Side-chain choices for a minibinder against Nitrospinota cytochrome C

The chemical problem at this site on cytochrome C from Nitrospinota was to cover greasy and polar groups at once. The surface is mostly loop, with leucine, valine and methionine lying close to arginine, glutamine and threonine. A binder has to shield the hydrophobic side chains while leaving the polar groups either hydrogen-bonded or open to water.

Target sequence: MKVLLWTVMVSVFAFPGGETGSVSQSPELLRVASGICPQPRKTERAPSGYLRRNNPLPASPENIARGKQLYQKEAKPTACKMCHGVRGNGNGRLAQRLVPAPRNFTCKETMNPLSDGQLFWIIKNGSRGTGMPEHKSTLSDKDIWQIIYYLKSFIH

Starting binder, 67 residues: MKLEELKKMKPGEKFENKDGNILYLFIQRGYYLFLYEDDSATDVYDPDGKLIKKKMTTKEVKKLLEQ

Predicted complex (target, then binder):
Amino acid sequence: MKVLLWTVMVSVFAFPGGETGSVSQSPELLRVASGICPQPRKTERAPSGYLRRNNPLPASPENIARGKQLYQKEAKPTACKMCHGVRGNGNGRLAQRLVPAPRNFTCKETMNPLSDGQLFWIIKNGSRGTGMPEHKSTLSDKDIWQIIYYLKSFIH
Amino acid sequence: MKLEELKKMKPGEKFENKDGNILYLFIQRGYYLFLYEDDSATDVYDPDGKLIKKKMTTKEVKKLLEQ
Repeated sequence: MKVLLWTVMVSVFAFPGGETGSVSQSPELLRVASGICPQPRKTERAPSGYLRRNNPLPASPENIARGKQLYQKEAKPTACKMCHGVRGNGNGRLAQRLVPAPRNFTCKETMNPLSDGQLFWIIKNGSRGTGMPEHKSTLSDKDIWQIIYYLKSFIH
Repeated sequence: MKLEELKKMKPGEKFENKDGNILYLFIQRGYYLFLYEDDSATDVYDPDGKLIKKKMTTKEVKKLLEQ
């Protein structure tokens, strides 16, 4: 069975670290399971007033669910998954033609340095020089904070 | 496409071309990139709005952007 062959290959592939699937020996495994991680990136720093902002919304199931709907379906101009992937791994349908590659939200190395305020500012204003568009005219501030809660669910 | 028309589109917006294909606009390194939704190709215009190549491959797009 195809699944059994894949399972055996994944087990052999995991020998270098033993624990998590964040490290990959093969390009095709990077695209299928976890995306690129570690993922060094240079991201435009938000103004200091934004950097210190915490998400003002409660981390409630309702806010996370709304963030999911926006991310997967309703965000404009294009749903976030088209670039960042249904699983948040940076391997969305459009990703292969974007340089740099979309951020992998499942990768702690690239996500841990980002404050909520840095994430908010980038989603609102886009990331200059990349394929990440601005959303200031298409998403409310509440929408963006809800998306940020959903993005955090891809970690772990 | 004329430069003024390109400037009116927002990055991430989609449109349907005359052949019925859905394309997404992105701007990278000043180039206007129309990504075919079916992942088959990219139409590329320079910063002045002049066509560089229709249906450029992913490899060609990456080479252009990494110069």

Every structure and every effect on binding described here was computed, and none was measured.

In the starting model, binder Y24, F26 and Q28 on strand 2 and L35 on strand 3 lay over the patch around target L94 and L98. The binder's backbone formed hydrogen bonds from G12 to target T78, from E37 to target R93, and from Y36 and A41 to target R97. Binder helix 2 rested against target Q96, R97 and V99. Each trial mutated the best binder so far, which I call the reference.

1. F26Y/Q28M vs. the reference: predicted to be far weaker. Binder F26 had nestled among target C83, L94, L98 and G131, while binder Q28 had hydrogen-bonded to the backbone of target R97 and V99 and touched L98, T130 and G131. The variant could not be placed reliably on the target. Tyrosine may have pushed a hydroxyl into a largely nonpolar spot, and methionine lacks glutamine's hydrogen-bonding amide, so either mutation could have been responsible.

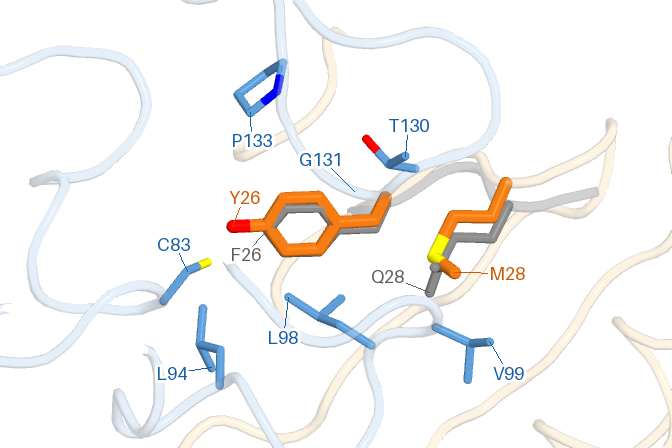
F26Y/Q28M with the old side chains in gray, the new ones in orange, and target C83, L94, L98, V99, T130, G131 and P133 in blue. The close-ups each come from a single predicted structure, whose polar contacts are dashed; the text counts only contacts that most of the models share.

2. Predicted affinity after F26I/T42Y stood far below that of the reference. Isoleucine kept binder position 26 hydrophobic, but its short, branched shape probably could not cover the surface that the flat ring had. On strand 4, binder T42 had only grazed target R97, and tyrosine added considerable bulk there. No trustworthy complex emerged, and the effects of the two mutations could not be separated.

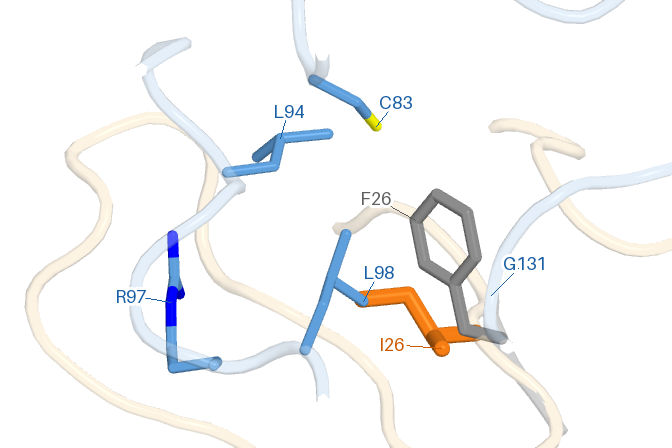
F26I laid onto the earlier design's pose, with target C83, L94, R97, L98 and G131.

3. Under F15L/A41S, the modelled interface with the target became stronger. Binder position 15, on strand 1, had no lasting contact with the target as either residue. Position 41 kept its backbone hydrogen bond to target R97, while nearby binder D39 exchanged its salt bridge and packing with that arginine for a backbone hydrogen bond. A small polar serine may suit the surroundings of an arginine better than alanine does, although F15L could equally have helped through the binder's own fold. Both mutations were carried forward.

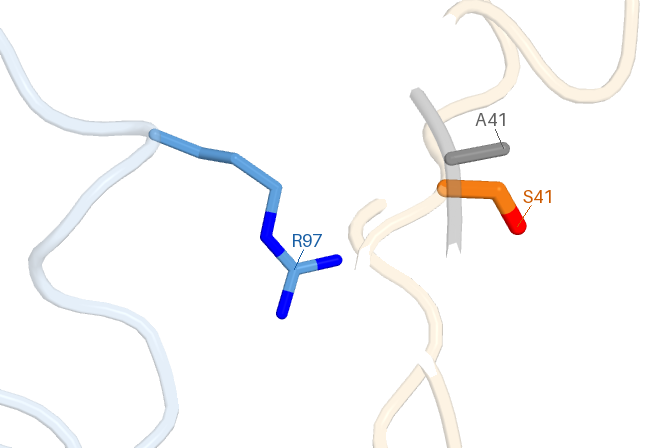
A41S beside target R97.

4. A quick pass on Y24N/L35F: it seemed to hurt predicted binding badly. Binder Y24 had spread across target T78, M82 and L94. Asparagine hydrogen-bonded to T78 and still touched L94, but no longer reached M82. The larger ring at binder position 35 kept target L94 and R97 and added L98, while binder Q28 lost its own contact with L98. The new interactions apparently did not make up for the ones they replaced.

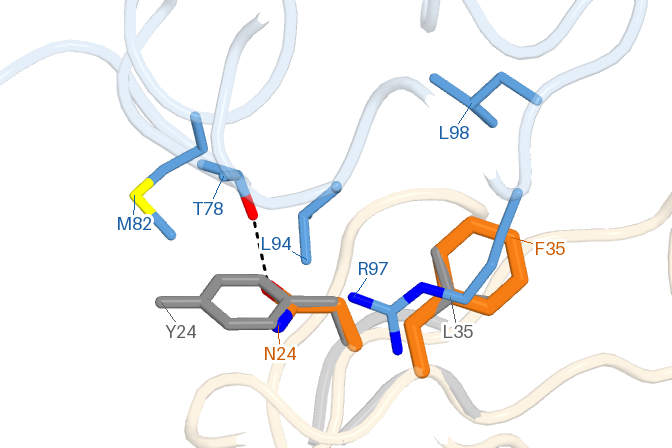
Y24N/L35F with target T78, M82, L94, R97 and L98.

5. Think of Y24I as a downgrade to predicted binding. Isoleucine held on to target L94 but gave up T78 and M82. Because this mutation came alone, it showed that hydrophobic character was not enough at binder position 24. The likely advantage of tyrosine was its reach, which let one side chain bridge separate parts of the target surface.

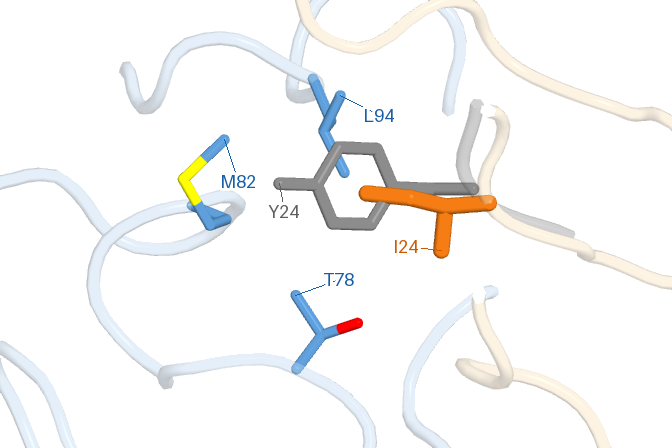
Y24I with target T78, M82 and L94.

6. Versus the reference, F26H was predicted to bind far worse. The phenylalanine's packing against target C83, L94, L98 and G131 gave way to a complex too uncertain to interpret. Histidine is also flat and aromatic, but it is smaller, and its nitrogens need hydrogen-bond partners when buried. Together with the tyrosine and isoleucine variants, this single mutation suggested that the patch favored both a ring shape and a fully nonpolar surface.

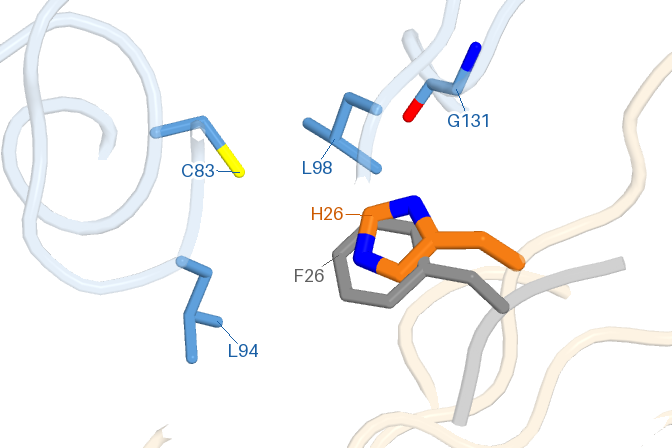
F26H with target C83, L94, L98 and G131.

7. M9Y/K62Q vs. the reference: stronger in the prediction. On helix 2, binder K62 had simply leaned against target Q96, whereas glutamine formed a hydrogen bond to that residue's backbone. Neighboring binder V61 also came into contact with target R97. Loop position 9 of the binder made no persistent target contact before or after. A neutral amide pairing with the target backbone was the most visible explanation, though a contribution from M9Y could not be excluded. The pair became part of the reference.

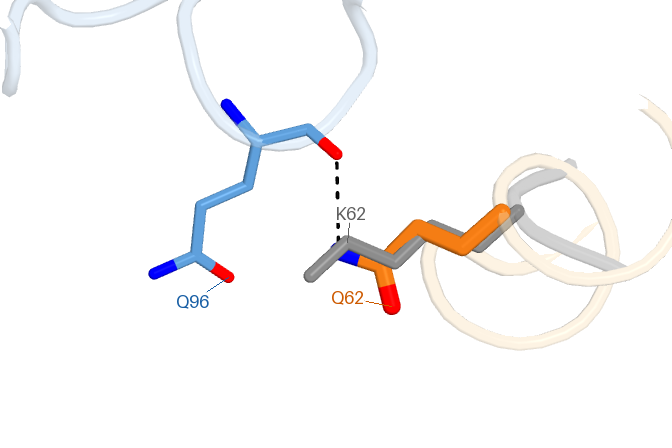
K62Q beside target Q96.

8. Computed affinity after E13D/L33V stood far below that of the reference. Binder E13 on strand 1 had only brushed target P77, and binder L33 on strand 3 had been just as marginal against target R97, yet the variant had no dependable placement. Such slight contacts did not explain the loss. Both mutations shortened a side chain and might have disturbed the sheet, particularly since aspartate is a poor strand former.

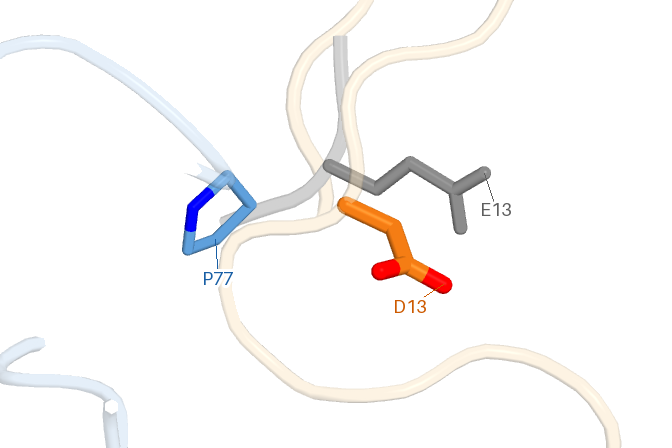
E13D beside target P77.

9. Under Q28L, the predicted interface became far weaker. In the reference, binder Q28 hydrogen-bonded to the backbone of target R97 and V99 and lay against L98. With leucine, the model no longer settled on a credible binding arrangement. Leucine might look like a natural partner for target L98 and V99, but it offers nothing to the polar backbone between them, and its branched end may also have fitted poorly.

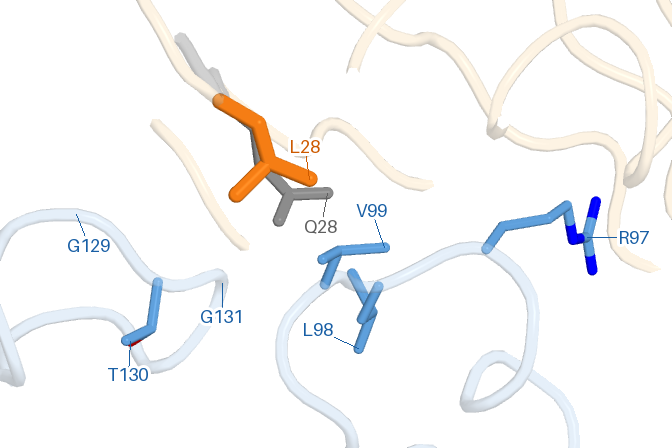
Q28L laid onto the earlier design's pose, with target R97, L98, V99, G129, T130 and G131.

10. A quick pass on L6I/S41A: it seemed to hurt binding in the model. Binder position 6, in helix 1, had no stable target contact with either side chain, and the return to alanine at position 41 preserved the backbone hydrogen bond to target R97. The contacts therefore left the drop unexplained. Serine was on the favored side both here and in trial 3, which was suggestive, but each comparison included a second mutation.

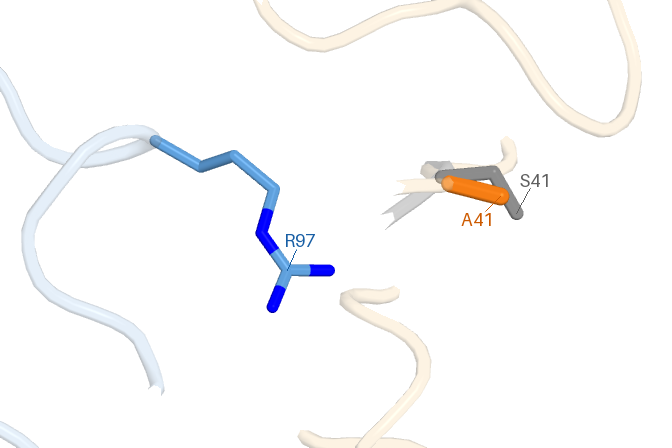
S41A beside target R97.

11. Think of L25F as an upgrade to predicted binding. Neither leucine nor phenylalanine engaged the target steadily, so the benefit was presumably indirect. Side chains alternate between the faces of a strand, which would point binder position 25 away from the face carrying Y24 and F26. A larger residue there may have filled out the binder's interior and supported those two rings from behind. L25F was carried forward.

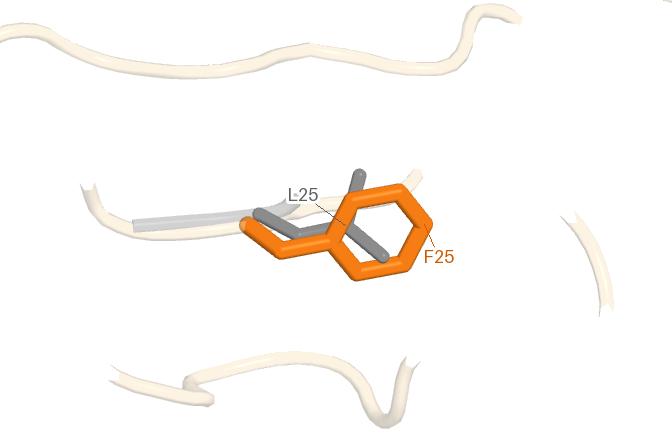
L25F in the binder, with no target residue close enough to be drawn.

12. Versus the reference, E13Q was predicted to bind about equally well. Glutamate and glutamine both made only glancing contact with target P77 and T78. Since the mutation removed a charge while preserving length, the negative charge at this edge of the interface appeared to matter little. The reference kept E13.

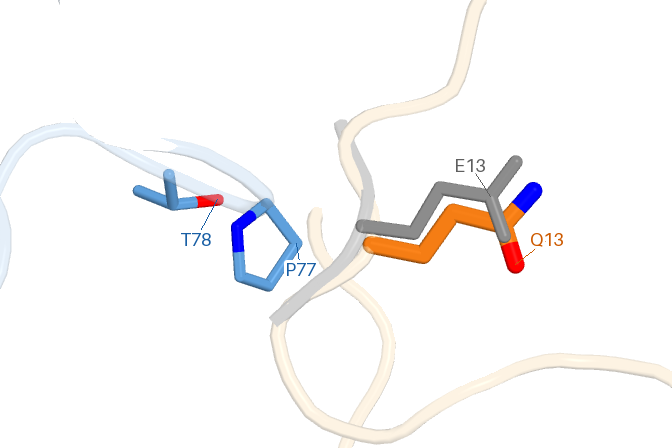
E13Q with target P77 and T78.

13. T42D/L65M vs. the reference: far weaker as computed. Binder D42 formed a salt bridge with target R97, which the threonine had hardly reached, and binder D39 picked up a backbone hydrogen bond to R97 that the current reference lacked. On helix 2, M65 touched target V99 as leucine had. However, binder E37 lost its backbone hydrogen bond to target R93, and binder T58 came away from target Q96 and R97. The new charge may have drawn the arginine out of a better arrangement, although the methionine could also have contributed.

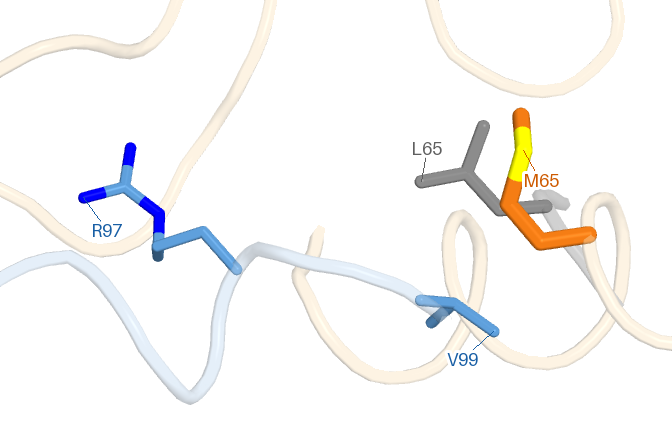
L65M with target R97 and V99.

14. Expected affinity after E37M/L65F stood far below that of the reference. At binder loop position 37, the backbone hydrogen bond to target R93 was replaced by simple packing, and a negative charge near that arginine disappeared. Binder F65 still met target V99, and a new bond between the backbones of binder R29 and target G129 did not rescue the variant. This trial and the previous one both lost the R93 bond and both replaced L65, so either feature might have accounted for the losses.

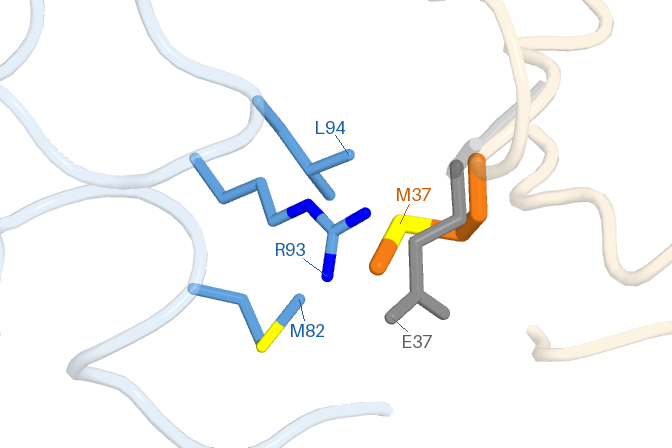
E37M with target M82, R93 and L94.

15. Under E13L/Q28F, the modelled interface became far weaker. Binder E13 had been at the fringe of target P77 and T78, and binder Q28 had rested on target L98. The variant yielded no reliable docking. Crowding by phenylalanine was a reasonable suspicion given Q28L, but E13L was never tested alone. By this stage Q28 no longer showed its hydrogen bonds to the target backbone, so its slim shape or general polarity may have mattered as much as those particular bonds.

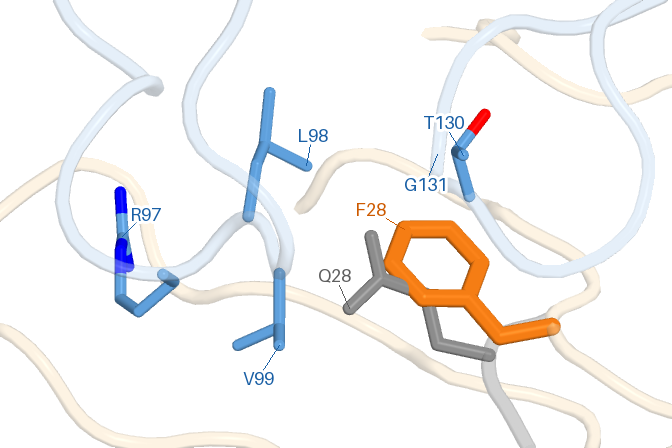
Q28F with target R97, L98, V99, T130 and G131.

16. A quick pass on Y24F/T58Y: it seemed to hurt predicted binding severely. Binder Y24 had covered target T78, M82 and L94, and binder T58 on helix 2 had sat against target Q96 and R97. The variant's position was too uncertain for new contacts to be read. Phenylalanine removed only a hydroxyl, whereas tyrosine put a large ring where a small residue had fitted. Crowding at position 58 was thus plausible, but the hydroxyl of Y24 may have mattered too.

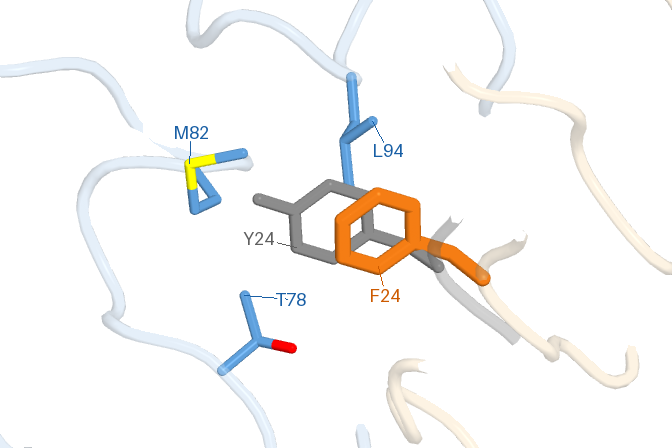
Y24F with target T78, M82 and L94.

The best design overall was the one from trial 11, carrying M9Y/F15L/L25F/A41S/K62Q. It was predicted to bind far better than the start, and its interface was modelled with confidence.

Final sequence: MKLEELKKYKPGEKLENKDGNILYFFIQRGYYLFLYEDDSSTDVYDPDGKLIKKKMTTKEVQKLLEQ

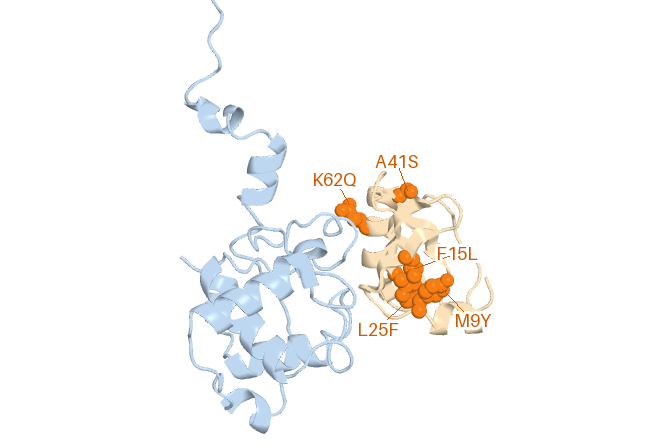
The whole final complex, with the target in pale blue, the binder in pale orange and the side chains that differ from the start as orange spheres.

For this target, the predictions favored an aromatic center on binder strand 2: tyrosine at 24 to span target T78, M82 and L94, and phenylalanine at 26 against target L94, L98 and G131. Beside them, the best binder kept glutamine at 28 against target L98 and leucine at 35 against target L94 and R97. Around that center, the backbone of binder G12, Y36, E37 and S41 hydrogen-bonded to target T78, R93 and R97. Helix 2 supplied compact T58 and V61 against target R97, the Q62 amide for the backbone of target Q96, and L65 and E66 against target V99. Away from the contact surface, phenylalanine at binder position 25 helped on its own, while Y9, L15, S41 and Q62 were supported only as members of pairs.

The predictions argued most directly against isoleucine at binder position 24, histidine at 26 and leucine at 28, and every other variant that altered those positions also fell far behind. With less certainty, because the mutations came in pairs, they discouraged bulk at 35 or 58, tyrosine or aspartate at 42, shortening 13 and 33 together, and replacing E37 or L65. Variants that gained a salt bridge or hydrogen bond while giving up established contacts at binder 24, 37 or 58 were predicted to bind much more weakly.